The target is endoribonuclease YbeY from Mesomycoplasma.

Target sequence: MKNKVNFLNQSKKAFFYRRQFQQILNLVQESENLDYLLTLDLTFVEANYMQKMCKTYKNKDYIADVLSFPDFLVNKQNGKKLAFIGEILMCPETIYYQAQSYQHTNKREFCYMFTHSVFHLLNYDHIDEQEAKIMHEKVEKIMQKMEIYR

Starting minibinder: DDRDRVRLSFAVLAPVRDRRGRDRERYVIVDLFMPRDVGERLLALYEAERRRGPVSIDGLAELLAEALAAR

Backbone model:
């Protein structure tokens, strides 16, 4: 058994960072000292699907870049726990726009947002300002281990 | 200036299909990237509404429209 990103691309954009996403999931599992392995579903979607999901179709400038759907389903096999931690929808179009706005590489932005979403799946209760700062710091630690810099 | 932007995360209740194909109301975390003035107003509106109970995904969209109308 191993950590697994179950990827489905339902967007028009090609995607190049599957290996990096799998490495990130491994690093998160290790850095959080979890006694379970992680699985999740990741789907790339078009901007109009994201607008429909978020009811923001009237204002295209505010399309969500990521939706995270926490769940937690544990299966035990051979003394090891495997947890499905949820689903992530990513919108490549808005992530590309975000990368330009922050003057980040596309690799940096996609990897940052994936890591950010994995931490959301692990801690879904709420995000206040202090918790957001802690989560940003955790994401940055993973980015440094991946050697993906600002 | 619309270049001064923030990313904010909002936990909302939304109808979603679970792994077994059933529709359920679940927490969803919505990540939005928006101008700082809009984001700060939206966050304040969201926090006020959260004191009354969970915010639905439709409710978040309504709060966003209100935050935008104040620009």
């Amino acid at each position: 058994m191993k950590n697994k990103v179950n990827f489905l691309n339902q967007s028009k954009k090609a995607f190049f960072y599957r290996r990096q996403f799998q490495q990130i999931l491994n690093l998160v599992q290790e850095s959080e000292n979890l006694d379970y392995l992680l699985t999740l579903d990741l789907t790339f979607v078009e901007a109009n699907y994201m607008q429909k999901m978020c009811k923001t179709y009237k204002n295209k400038d505010y399309i969500a870049d990521v939706l995270s759907f926490p769940d937690f389903l544990v299966n035990k096999q051979n003394g090891k726990k495997l947890a499905f931690i949820g689903e992530i929808l990513m919108c490549p179009e808005t992530i590309y726009y975000q990368a330009q706005s922050y003057q980040h590489t596309n690799k940096r932005e996609f990897c940052y947002m994936f890591t950010h979403s994995v931490f959301h799946l692990l801690n879904y209760d709420h995000i206040d300002e202090q918790e957001a700062k802690i989560m940003h710091e955790k994401v940055e630690k993973i980015m440094q281990k991946m050697e993906i810099y600002r | 200036d619309d270049r001064d932007r923030v990313r904010l995360s909002f936990a909302v209740l939304a109808p979603v299909r679970d792994r077994r194909g059933r529709d359920r109301e679940r927490y969803v975390i919505v990540d939005l990237f928006m101008p700082r003035d809009v984001g700060e107003r939206l966050l304040a509106l969201y926090e006020a509404e959260r004191r009354r109970g969970p915010v639905s995904i439709d409710g978040l969209a309504e709060l966003l429209a209100e935050a935008l109308a104040a620009r």

All structures and binding outcomes here are computed predictions, not laboratory measurements.

## Mutant 1: S9E/V28P

Binder S9 hydrogen-bonds to target H116 and H120, while binder V28 rests against target L67 and F69. Would S9E/V28P hurt the binder's grip?

Result: Yes, predicted binding is far weaker. E9 loses the hydrogen bond to target H120, and P28 loses target L67. Proline may distort the binder's second strand, but either substitution could be responsible. The starting sequence remains the working design.

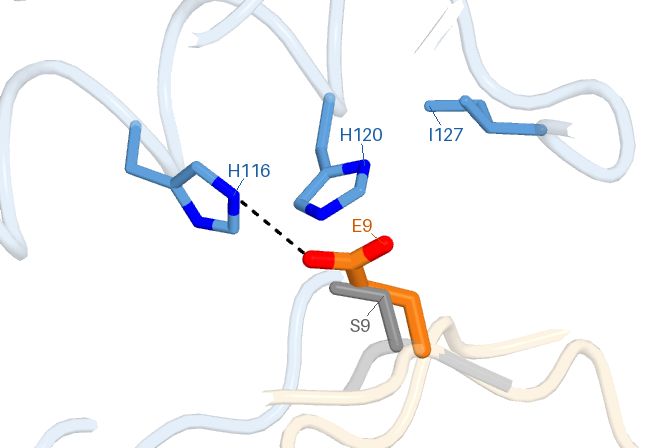
S9E is shown with the old side chain in gray, the new one in orange, and target H116, H120 and I127 in blue. Only one of the repeated predictions is pictured each time, with dashes for its possible hydrogen bonds; the description keeps to bonds found in a majority of the models.

## Mutant 2: F33W

On the binder's second strand, F33 lies against target Y97, Q98, S101 and Y102. Does F33W improve binding?

Result: No, predicted binding is on a par. W33 keeps those neighbors and adds a hydrogen bond to target Y102, to no evident benefit. F33 stays.

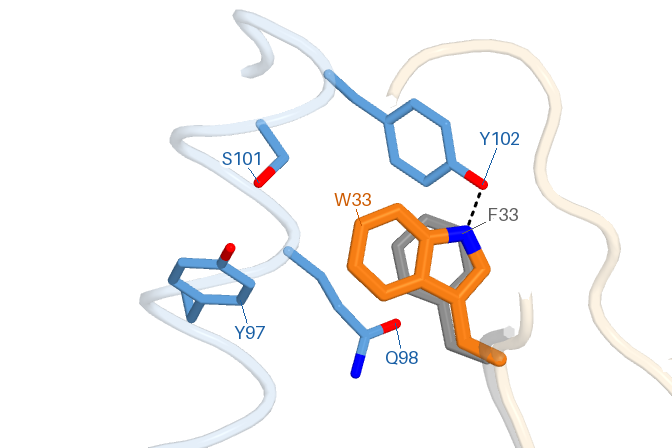
F33W is shown with target Y97, Q98, S101 and Y102.

## Mutant 3: R5E/P35L

Binder R5 grazes target Y62, Y97 and Y102, and binder P35 sits against Y62. Is R5E/P35L a gain or a loss?

Result: A predicted loss. E5 makes only glancing contacts, and L35 hardly reaches target Y62. The looser packing or the charge reversal could be the cause.

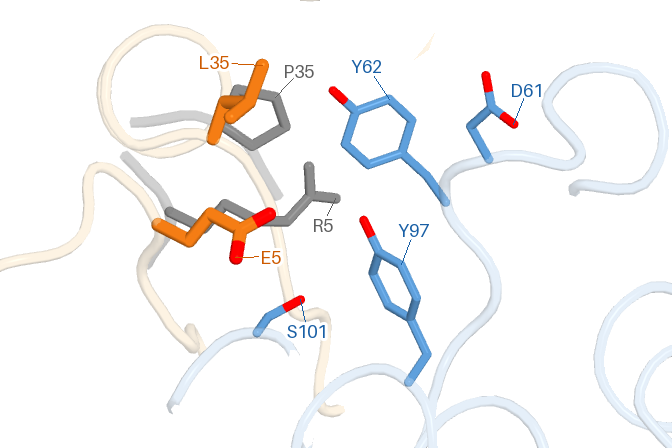
R5E/P35L is shown with target D61, Y62, Y97 and S101.

## Mutant 4: R50A/L68F

In the binder's helices, R50 has no lasting target contact, while L68 touches target N59 and Y62. Would R50A/L68F loosen the grip?

Result: Yes, it is expected to weaken binding. F68 keeps only Y62, and binder A61 loses target K55. The bulky ring may shift the second helix, although R50A could also contribute.

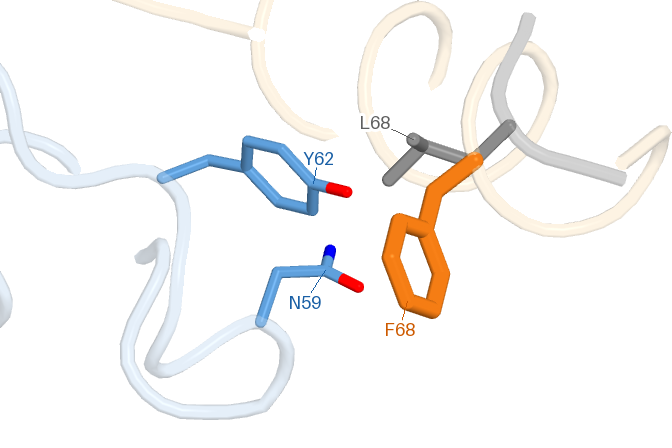
L68F is shown with target N59 and Y62.

## Mutant 5: I29S

Binder I29 pairs its backbone with target S68 and lays its side chain against target H120 and Y124. Does I29S bind better than the working design?

Result: No, predicted binding declines sharply, and the binder cannot be placed reliably. Small, polar serine probably removes packing that supports the strand pairing.

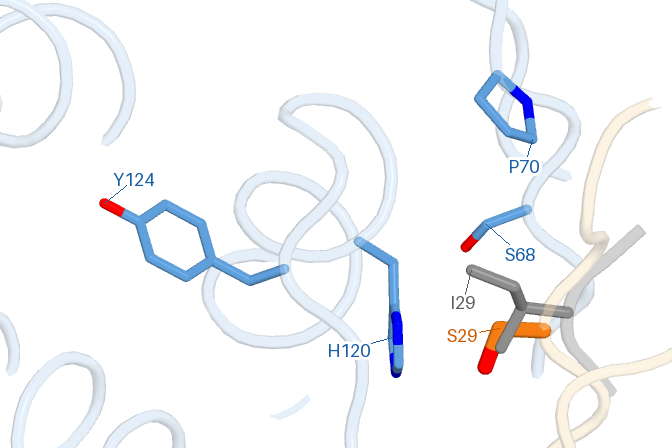
I29S is shown with target S68, P70, H120 and Y124.

## Mutant 6: R7I/R19L

R7, on the binder's first strand, forms a salt bridge with target E109 and touches target M113. Binder loop residue R19 meets target F84. Is R7I/R19L a gain or a loss?

Result: A large predicted loss, leaving no trustworthy arrangement of the complex. Removing the salt bridge is a plausible cause, but R19L may share the blame.

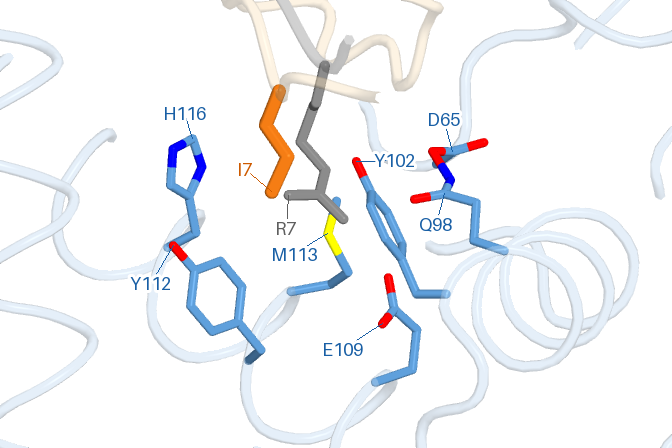
R7I is shown with target neighbors including E109, Y112, M113 and H116.

## Mutant 7: F33Y

The ring of binder F33 contacts target Y97, Q98, S101 and Y102. Would adding a hydroxyl through F33Y hurt the grip?

Result: Yes, modelled binding weakens. Y33 trades target Y97 and S101 for H104, and binder D31 loses its backbone bond to target D65 and its packing against V66. Accommodating the hydroxyl may pull on the strand.

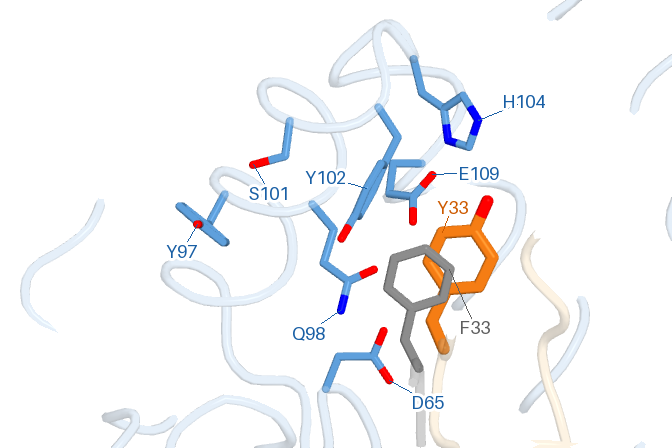
F33Y is shown with target residues including Y97, Q98, S101, Y102 and H104.

## Mutant 8: L32Q

L32, on the binder's second strand, leans on target A64. Does L32Q improve on the working design?

Result: Yes, predicted binding improves. Q32 hydrogen-bonds to the backbone of target Y62 and lies along Y62, I63 and A64, while binder V38 also reaches Y62. The amide probably satisfies an exposed backbone group in this target loop, which leucine's side chain cannot do. L32Q joins the working design.

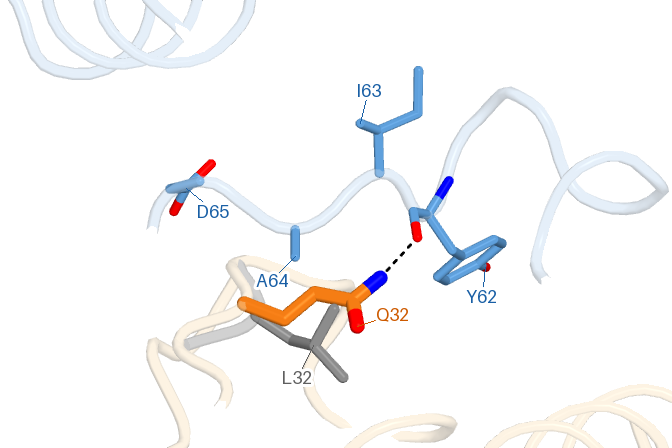
L32Q is shown with target Y62, I63, A64 and D65.

## Mutant 9: R7L

Binder R7 still pairs its positive charge with target E109 and contacts target M113. Is R7L a gain or a loss?

Result: A loss, by prediction. L7 nestles against target Y112, M113 and H116, and binder R5 takes over the E109 salt bridge, but binder Q32 loses its hydrogen bond to target Y62. Hydrophobic packing seems an incomplete replacement for arginine here.

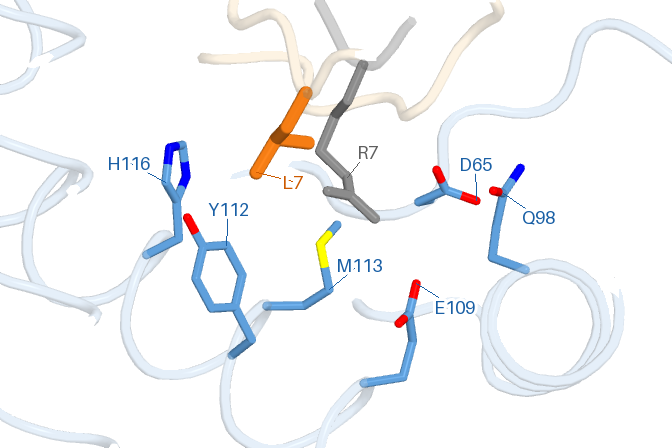
R7L is shown with target residues including E109, Y112, M113 and H116.

## Mutant 10: D31E/F33L

Binder D31 pairs its backbone with target D65 and V66, touches M113 and hydrogen-bonds to H116. Binder F33 now rests on target Q98 and Y102. Would D31E/F33L hurt binding?

Result: Yes, computed binding is much weaker. L33 keeps the same partners, and E31 keeps the pairing but leaves target M113 for S117 and H120. The binder's helices lose contacts with target K55, N59 and Y62. The longer acid may tilt the binder, though its effect is not isolated.

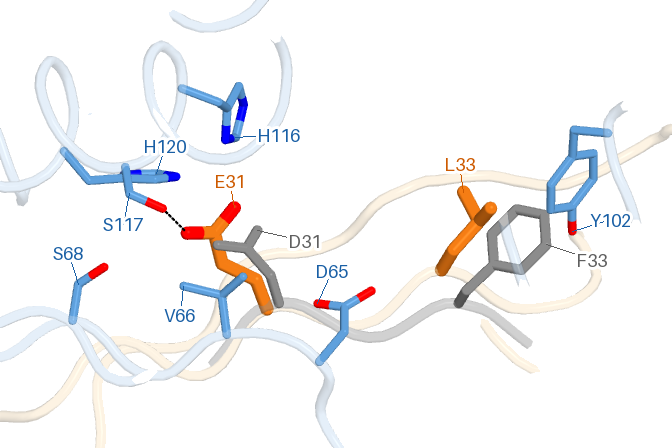
D31E/F33L is shown with target residues including D65, V66, Y102, H116, S117 and H120.

## Mutant 11: I29L

In the working design, binder I29 fits against target P70, H120 and Y124. Does its isomer, in I29L, improve binding?

Result: No, predicted binding declines. L29 keeps the backbone bond to target S68 but packs only against H120. Binder S9 and D31 lose hydrogen bonds to target H120 and H116, respectively. Together with I29S, this suggests that isoleucine's strand-favoring, beta-branched shape matters alongside its hydrophobicity.

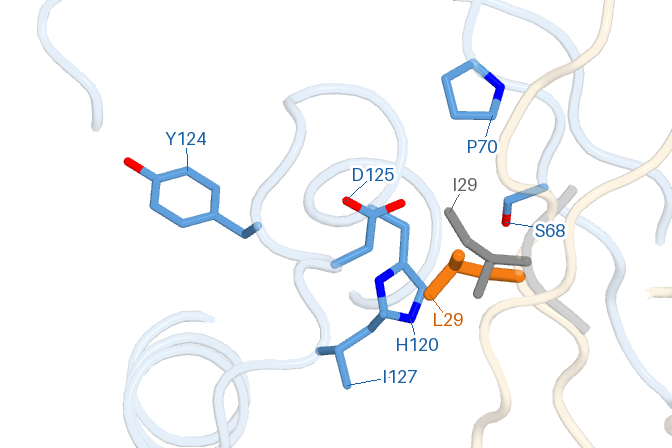
I29L is shown with target residues including S68, P70, H120 and Y124.

## Mutant 12: V28A/F33V

Binder V28 touches target L67 and F69, and binder F33 touches target Q98 and Y102. Is shrinking both through V28A/F33V a gain or a loss?

Result: Seemingly neither; the prediction is a wash. A28 loses L67, while V33 keeps its partners. New interactions, including a salt bridge from binder R7 to target D65, may offset the lost packing. Neither substitution is kept.

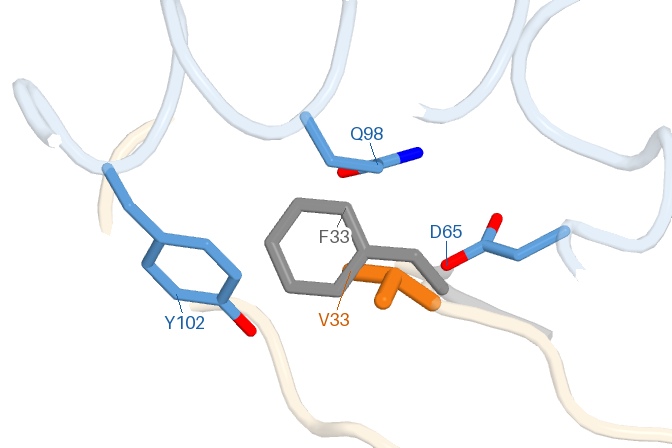
F33V is shown with target D65, Q98 and Y102.

## Mutant 13: R26Y

R26, on the binder's second strand, hydrogen-bonds to the backbone of target P70 and forms a salt bridge with target D71. Would R26Y hurt the grip?

Result: Yes, predicted binding falls steeply, and no dependable binding position emerges. Uncharged tyrosine probably cannot replace arginine beside this acidic part of the target.

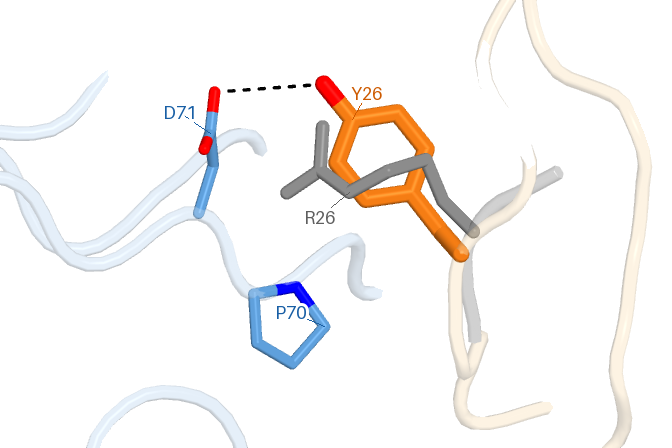
R26Y is shown with target P70 and D71.

## Mutant 14: V16F/L68A

V16, on the binder's first strand, contacts target F69, and L68, on its second helix, contacts target N59 and Y62. Does V16F/L68A improve binding?

Result: Yes, modelled binding improves. F16 has no persistent target contact, and A68 keeps only Y62. Binder R26 gains target F69, while binder P35 loses target Y62. These contacts do not explain the gain, and neither substitution can be credited alone. Both enter the working design.

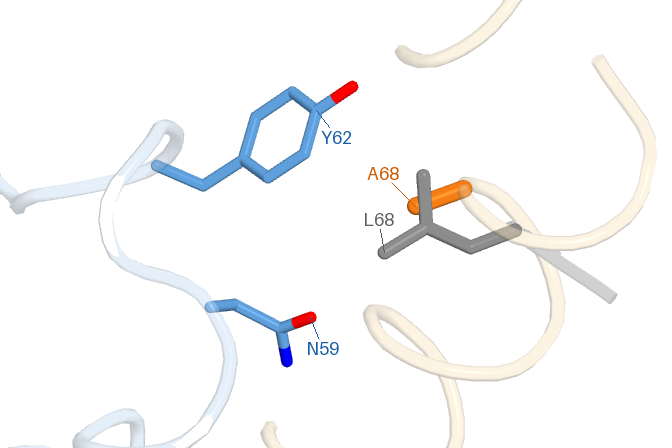
L68A is shown with target N59 and Y62.

## Mutant 15: A11P/E47R

Neither A11, on the binder's first strand, nor E47, on its first helix, consistently touches the target. Is A11P/E47R a gain or a loss?

Result: Neither, as predicted binding is about level. P11 brushes target D125 and R47 brushes target E129, probably too lightly to matter. The pair is dropped.

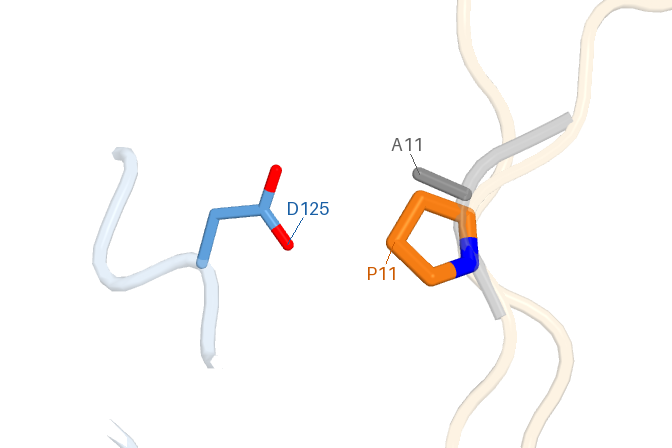
A11P is shown with target D125.

## Mutant 16: L43V/E47R

Binder L43, like E47, lies in the first helix without a regular target partner. Would L43V/E47R hurt the grip?

Result: No, binding is expected to hold steady. V43 stays out of contact and R47 only skims target I127, so both appear peripheral. The working design is unchanged.

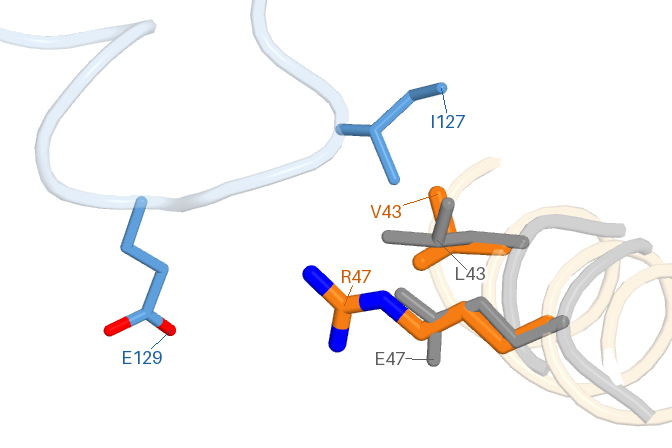
L43V/E47R is shown with target I127 and E129.

## Mutant 17: E47R

Binder E47 makes no stable contact with the target. Does reversing its charge through E47R alone improve binding?

Result: No, computed binding is on a par. R47 grazes target I127 and E129, apparently without a lasting salt bridge, and is not retained.

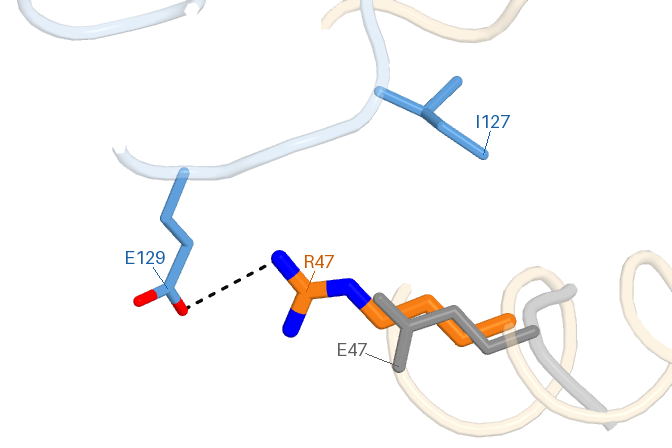
E47R is shown with target I127 and E129.

## What the predictions favor

The best design carries V16F/L32Q/L68A. It is predicted to bind far better than the start, with a confidently modelled interface.

Final sequence: DDRDRVRLSFAVLAPFRDRRGRDRERYVIVDQFMPRDVGERLLALYEAERRRGPVSIDGLAELLAEAAAAR

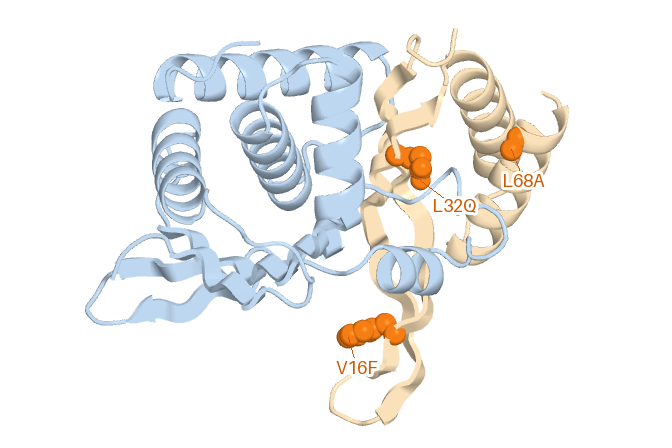
The final complex is shown with the target in pale blue, the binder in pale orange, and the side chains changed by V16F/L32Q/L68A as orange spheres.

The predictions favor a binder strand whose backbone, at positions 29 and 31, pairs with target D65, V66 and S68. Binder position 29 prefers isoleucine, against target H120, over serine or leucine. Arginines at binder 7 and 26 meet target acids, E109 and E87 in the final design, and every mutant replacing either fares worse.

Short polar side chains at binder 9 and 31 hydrogen-bond to the target's histidines. Glutamate at either looks risky, as does proline at 28, though each appears only alongside another substitution. Binder 33, against target Q98 and Y102, accepts phenylalanine, tryptophan or, with V28A, valine, but disfavors tyrosine.

At the target's Y62 loop, the predictions favor glutamine at binder 32 to bond with the backbone, while nonpolar binder M34, V38, L64 and A68 surround the tyrosine. Binder F16 and A68 are favored as a pair, for unclear reasons. Reversing the charge at peripheral binder position 47 brings no predicted gain.